Fitting a helical minibinder to an IS630 family transposase

This site on an IS630 family transposase mixes greasy side chains with charged groups and exposed backbone. A binder has to cover the nonpolar surface without crowding it, and without stripping water from polar groups that then find no partner.

Target sequence: MVTAERERLTRPRRLRLLFQDEARFGRISELYRCWAPPGSRPACPQQLVREAVYVFAAVSPSDGRLVAAIEPKADTATMSRFLELTAHAFPDERLIMVLDGAGWHVAKALAVPDHLRLVRQPPYSPELNPVERLWLALRQQYFANRMFATLGAVTDQLKMATEELAANPGTVRSLTLFPWIELCVL

Starting binder, 65 residues: MLSKDDQKAAAFLLAAKIGDVLGDPEKVERYLELFEEYVKEHPLGPEIRRVLERWAREFRRRRRR

In silico complex, binder last:
Amino acid sequence: MVTAERERLTRPRRLRLLFQDEARFGRISELYRCWAPPGSRPACPQQLVREAVYVFAAVSPSDGRLVAAIEPKADTATMSRFLELTAHAFPDERLIMVLDGAGWHVAKALAVPDHLRLVRQPPYSPELNPVERLWLALRQQYFANRMFATLGAVTDQLKMATEELAANPGTVRSLTLFPWIELCVL
Amino acid sequence: MLSKDDQKAAAFLLAAKIGDVLGDPEKVERYLELFEEYVKEHPLGPEIRRVLERWAREFRRRRRR
């Protein structure tokens, strides 16, 4: 006979805390959106509307592990695939993923892997999500003062940037390990 | 914009919710108590205080059934 406590003990898994977010990256839409300096060529409106990709990221601040995926859109199907990707990256751990949860928690079709649990952060608290520091670093280090001719070039830049960050867990840890995060795991 | 006190209060409440997901009632109660003591001793921004206190009340109500 196995109780709930015994079941946890007979399938011991290390707990891993993750923070998740997604962000939109465009070619140059913010630099010439609604205004331009005199003499500038106007932006193509169709390019501005259609020229973005999304980066999904999950970070474990305690050791700087990063899982990232680049997708053409941010919907329930892409989020479900991202959760599965994250679960495959940590197959032997119990995963707690903290997220904003605005759109995803109402999506009944969201597929959540068995060893992963979602926790919604409080509303109006983006400062609590350390992935925001990752977005800032991506924009400043890999996208500042750059213009991209195609969406493929944006995708290639994001791929390079996320692979470099993932290869440097010390850097990711330094960006994301807020002092209060240690309180959450005690 | 959250102050450091606001963030710490929210972190205690987040830790309580993590305990609930893990099925750890002692952790839930410990962090809810820490949250409640913290907000008594530290002035929070009025909007975030209201949000966090509402979140905590809804969380306690659910647990009492």

All structures and outcomes here are computed, and none is measured. Each round makes replacements in the parent, meaning the best design so far.

Round 1 makes L14E and A15P in the binder's first helix, where L14 rests against target V98 and W180, and A15 against target C184. Compared with the parent, the variant is predicted to bind far more weakly. No reliable bound structure emerges. A charge facing nonpolar surface and a proline within a helix are both plausible causes.

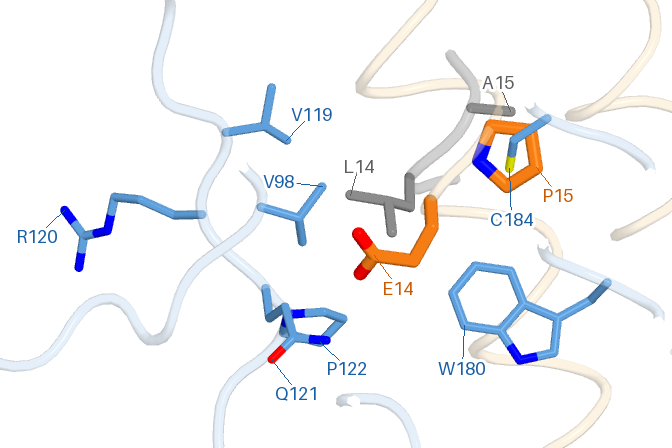
L14E and A15P near target V98, W180 and C184, with old side chains gray, new ones orange and target residues blue. In every panel, a dashed line is a polar contact in that particular model; only those that persist from model to model count as bonds in the text.

Round 2 combines A10N and L14S in the first helix with W55F in the third. A10 touches target L128, L14 meets target V98 and W180, and W55 lies along target R120, Q121 and P122. Per the model, this set probably lowers affinity a great deal. N10 hydrogen bonds to the backbone of target P123, but S14 keeps only target W180 and F55 makes no lasting contact. Shrinking both large side chains may sacrifice too much packing.

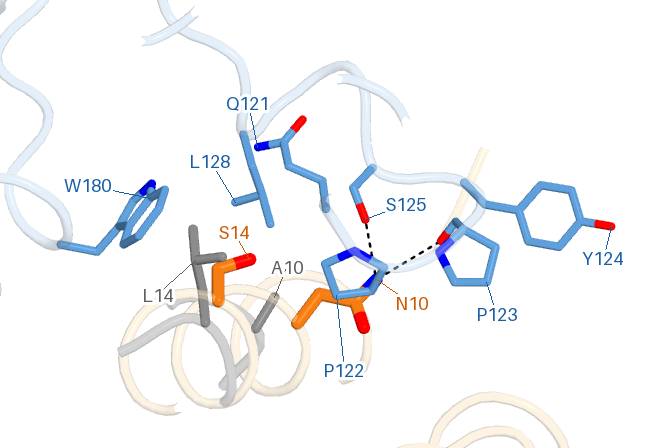
L14S and A10N near target P122, P123, L128 and W180.

Round 3 tries A11V and R30K. A11 sits against target W180, while R30, in the second helix, has no regular partner on the target. Predicted recognition is about equal to the parent's, so the parent stays. V11 also reaches target L128, which suggests room for a slightly larger side chain with little reward.

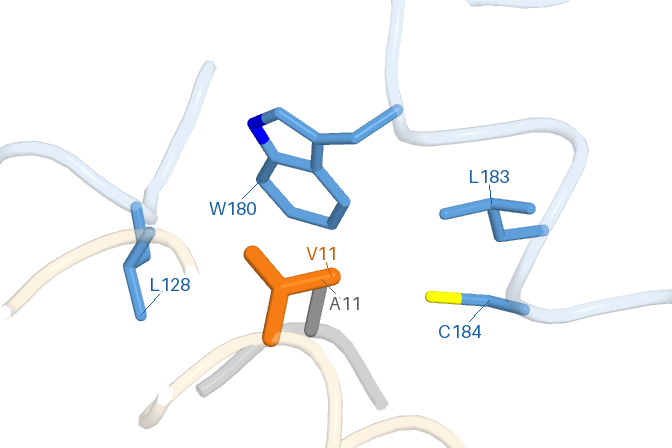
A11V near target L128, W180, L183 and C184.

Round 4 pairs A15I with V51Y. A15 touches target C184, and V51, in the third helix, meets target P123 and Y124. With these replacements, predicted binding weakens sharply. The model cannot place the binder with confidence, so there are no contacts to show which enlargement is responsible.

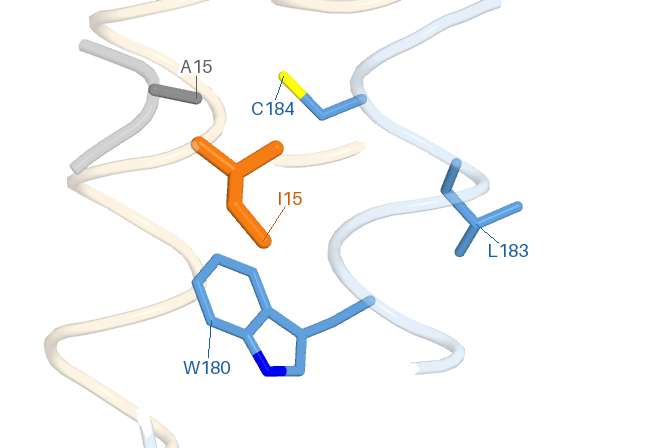
A15I near target W180, L183 and C184.

Round 5 makes L2P and L22M. L2, in the binder's opening loop, touches target S125 and E127, with a backbone hydrogen bond to the latter. L22, in the first helix, meets target L15 and I96. The variant is predicted to bind more tightly and becomes the parent. P2 lies against target Y124, M22 keeps the leucine's partners, and binder A11 and I18 gain target L128 and L17 respectively. A stiffer loop or a more adaptable methionine could help seat the helix.

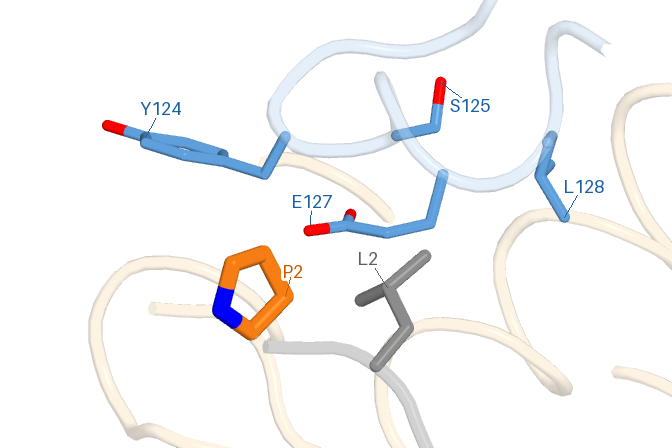
L2P near target Y124, S125, E127 and L128.

Round 6 tries Q7F, K27L and Y31I. Q7, in the first helix, touches target E127. From the second helix, K27 hydrogen bonds to the backbone of target C184 and Y31 leans on that residue. The model suggests a large drop in affinity. F7 reaches target E127 and L128, but L27 only grazes target L183 and I31 loses contact. Releasing the second helix's hold is a likely cost.

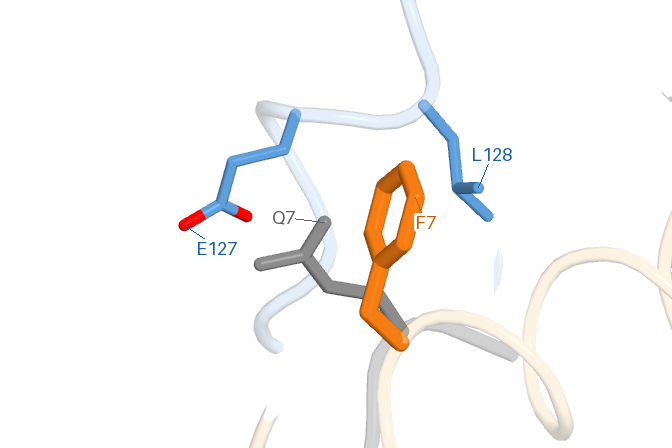
Q7F near target E127 and L128.

Round 7 combines L13M, K27I and E47Y. L13 brushes target P122, K27 bonds to the backbone of target C184, and E47, in the third helix, touches target Y124. Modelled recognition is far poorer than in the parent. Y47 keeps its partner, but M13 and I27 have none. Isoleucine's side chain cannot donate lysine's hydrogen bond, so suspicion again falls on position 27, though it is not tested alone.

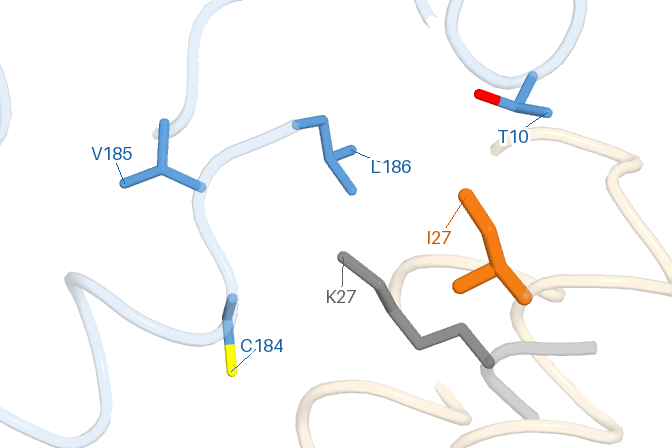
K27I near target C184, V185 and L186.

Round 8 makes A15N and V21Y. A15 lightly touches target C184 and V185, and V21, late in the first helix, sits on target strand residues I96, R117 and V119. With this pair, computed binding weakens greatly. N15 hydrogen bonds to the target backbone at L183 and V185, Y21 bonds to target R94 and H115, and the binder shifts. The new bonds may not repay the cost of burying polar groups and disturbing the fit.

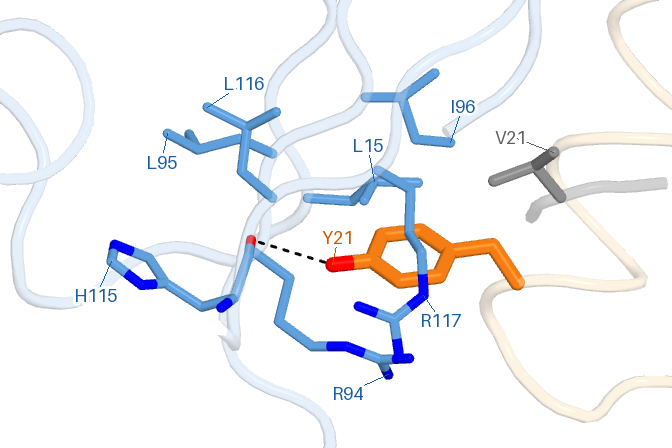
V21Y near target R94, I96, H115 and R117.

Round 9 tries M22Q, Y31L and I48V. M22 meets target L15 and I96, Y31 meets target C184, and I48, in the third helix, meets target Y124. Variant and parent are predicted to bind about the same, and the parent is kept. Q22 trades target I96 for a hydrogen bond to the backbone of target C184, L31 touches target L183, and V48 keeps its partner. Gains and losses may simply cancel.

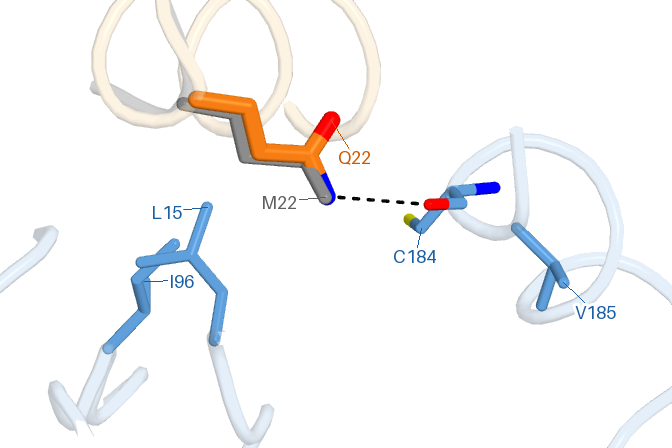
M22Q near target L15, I96 and C184.

Round 10 combines L14I, I18V and L52D. L14 touches target V98, Q121, P122 and W180, I18 touches target L17, V98 and V185, and L52, in the third helix, skims target P122 and P123. Per the model, affinity probably falls a long way. I14 keeps the same partners, V18 meets target L17 and I96, and D52 hardly reaches the target. Less bulk at 18 or a charge at 52 could be responsible, as could the altered branching at 14.

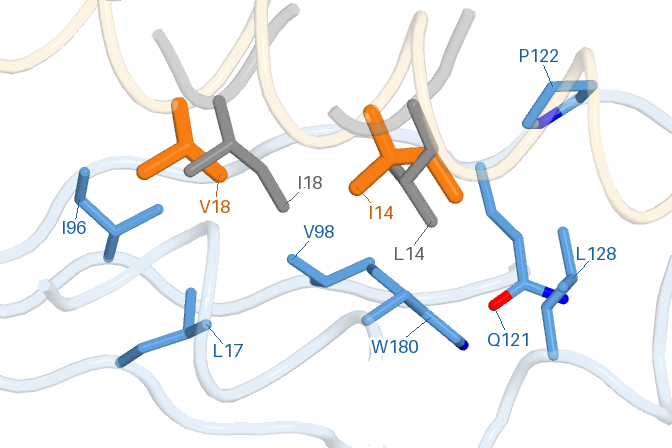
L14I and I18V near target L17, I96, V98 and W180.

Round 11 makes M1L, Q7K and L14F. M1 grazes target E127, Q7 rests on it, and L14 lies among target V98, Q121, P122 and W180. Predicted recognition is much poorer than the parent's. K7 forms a salt bridge with target E127 and F14 spreads onto target V119 and R120, but binder I18 loses target V98 and V185. The ring may gain its contacts by displacing its neighbors.

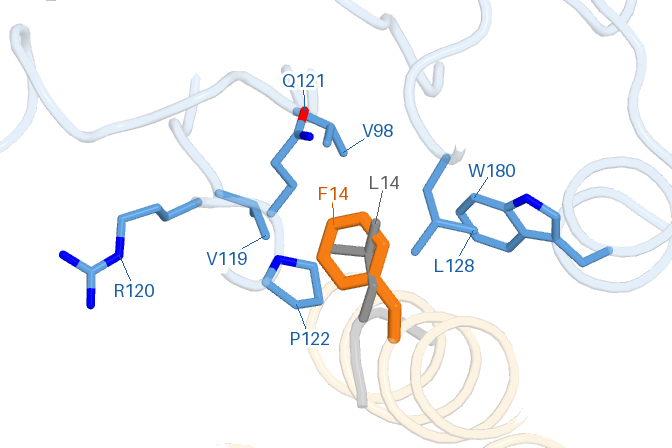
L14F near target V98, V119, Q121 and W180.

Round 12 tries L13K, A15N and I18L. L13 is just within reach of target P122, as A15 is of target C184 and V185, while I18 presses on target L17, V98 and V185. With these, modelled binding weakens severely. No dependable complex is available to explain why, although both variants carrying N15 have fared badly.

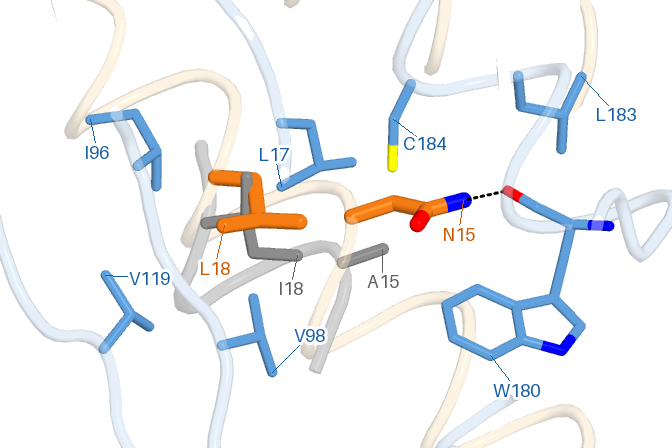
I18L and A15N near target L17, V98, W180 and C184.

Round 13 combines Q7L, L14S and A15I. Q7 touches target E127, L14 contacts target V98, Q121, P122 and W180, and A15 only brushes target C184 and V185. The variant is expected to bind more tightly and becomes the parent. L7 covers target S125, E127 and L128, S14 touches target W180, and I15 fits against target W180, L183 and C184. Binder I18 also gains target W180 and C184.

L14S and A15I each appeared earlier in a losing combination. Perhaps less bulk at 14 and more at 15 together let the helix settle toward target W180, but L7 could matter as much. A poor result for a set does not condemn every member.

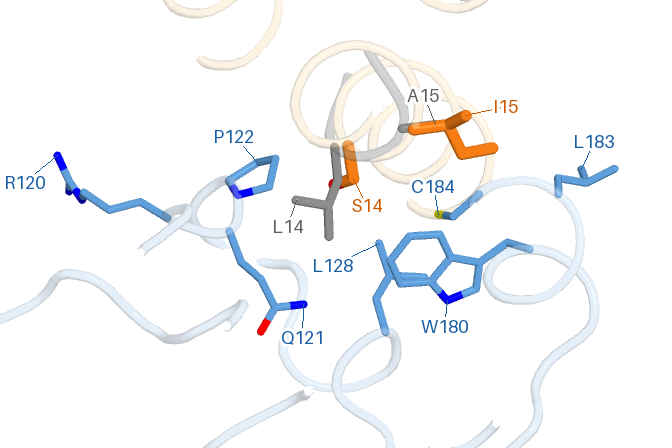
L14S and A15I near target Q121, W180, L183 and C184.

Round 14 makes L7H, I15V and V21F. L7 covers target S125, E127 and L128, I15 meets target W180, L183 and C184, and V21 meets target I96, R117 and V119. The model points to lower affinity. H7 keeps only target E127, V15 loses target W180, and F21 finds no new partner. Binder W55 also loses target R120 and Q121, so thinner packing at several places is a reasonable explanation.

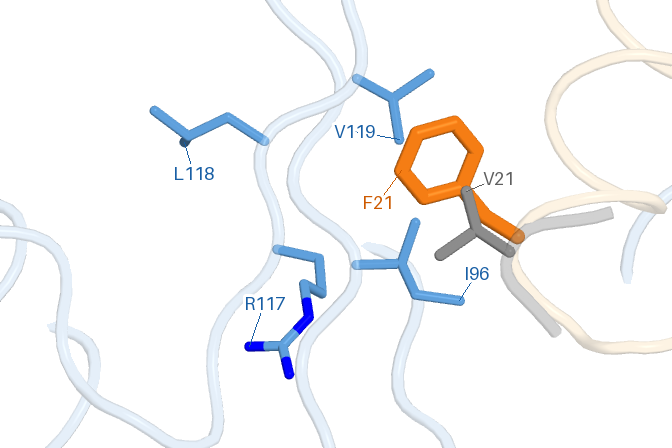
V21F near target I96, R117 and V119.

Round 15 tries V21A alone, at the valine facing target I96, R117 and V119. Predicted recognition improves over the parent, and the replacement is carried forward. A21 still touches target I96 and R117, and neighboring binder D20 gains a salt bridge with that arginine. The smaller side chain probably lets the charges approach, which fits the losses in variants with tyrosine or phenylalanine here.

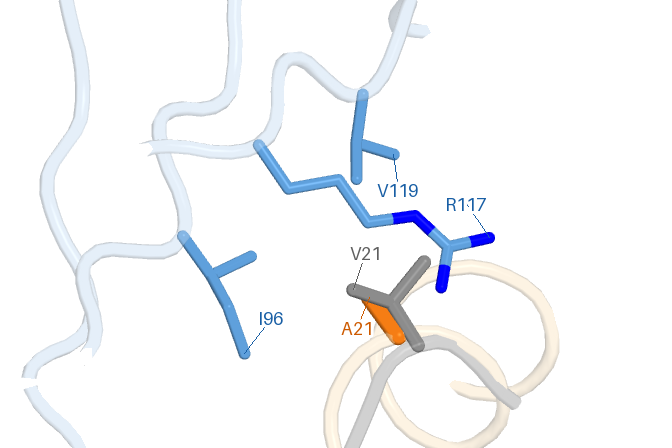
V21A near target I96, R117 and V119.

Round 16 pairs A10N with E53L. A10 makes glancing contact with target P122, S125 and L128, and E53, in the third helix, has no lasting contact. With this pair, computed binding improves, and both are kept. N10 hydrogen bonds to target S125 and the backbone of target P122 and P123, while binder S14 gains a bond to target Q121. L53 stays out of contact. An amide suits this loop's exposed polar groups and is the likelier cause, though the pair is not separated.

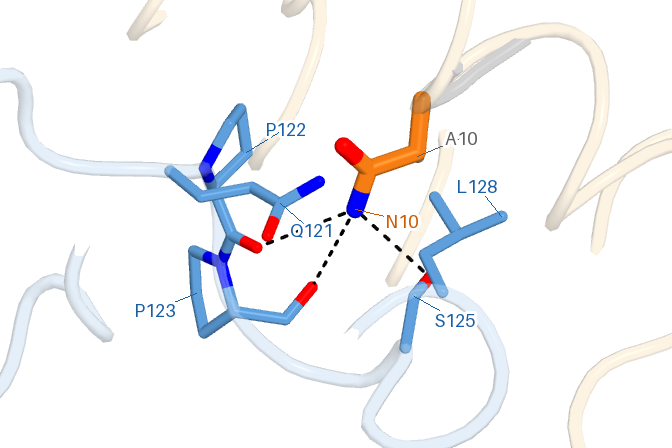
A10N near target P122, P123, S125 and L128.

Round 17 makes I15L and L52R. I15 sits against target W180, L183 and C184, and L52 against target P122. The variant is predicted to bind far more weakly than the parent. Binder L15 keeps the same partners, but R52 only skims target P123 and Y124, and the N10 bond to target P122 gives way to one with target Y124. A long, charged side chain may unsettle the fit around this loop.

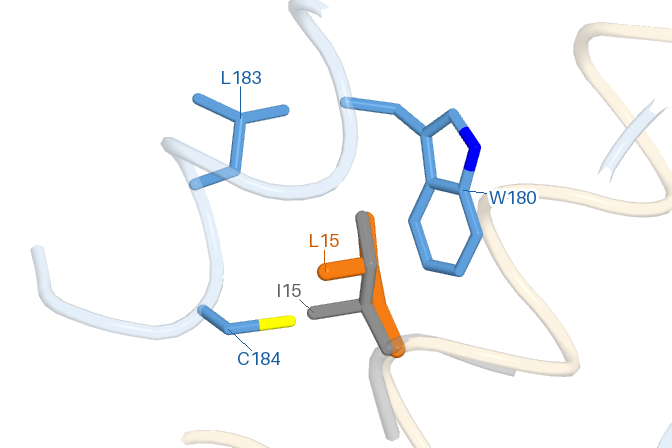
I15L near target W180, L183 and C184.

Round 18 tries D6H and L52H. D6, early in the first helix, grazes target S125, and L52 rests on target P122. Per the model, affinity probably drops steeply. H6 hydrogen bonds to the backbone of target Y124, but H52 scarcely reaches target P122, N10 loses its bond there, and L7 slips off target S125. Either histidine could be disturbing the loop contacts.

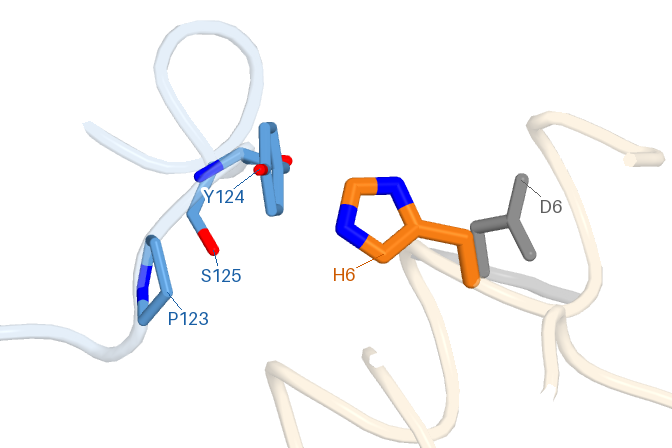
D6H near target P123, Y124 and S125.

The best design overall comes from round 16 and carries L2P, Q7L, A10N, L14S, A15I, V21A, L22M and E53L. It is predicted to bind far better than the start, with a confidently modelled interface.

Final sequence: MPSKDDLKANAFLSIAKIGDAMGDPEKVERYLELFEEYVKEHPLGPEIRRVLLRWAREFRRRRRR

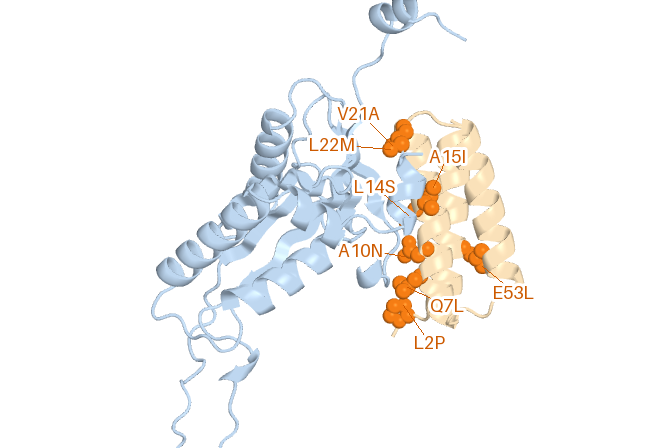
The final complex, with the target pale blue, the binder pale orange and side chains that differ from the start as orange spheres.

The predictions favor a first helix with a fitted nonpolar face. Binder L7 and A11 cover target L128, I15 and I18 meet target W180 and C184, and I18 and M22 reach the target strands around L17, I96 and V98. Small residues are favored at binder position 21 and, in the company of L7 and I15, at 14. Polar side chains suit places with partners in reach: N10 at the target loop from P122 to S125, S14 at target Q121, and K27 at the backbone of target L183, C184 and L186. Binder P2 rests on target E127, while the third helix lays nonpolar I48, V51, L52 and W55 along target R120 to Y124.

The predictions disfavor aromatic rings at binder positions 14 and 21, proline or asparagine at 15, nonpolar replacements for K27, and polar or charged ones for L52. Glutamate at 14 and a smaller ring at 55 are also suspect. These warnings all come from combined replacements, so they are inferences. Across the site, the predictions favor a new hydrogen bond or salt bridge when the packing around it survives.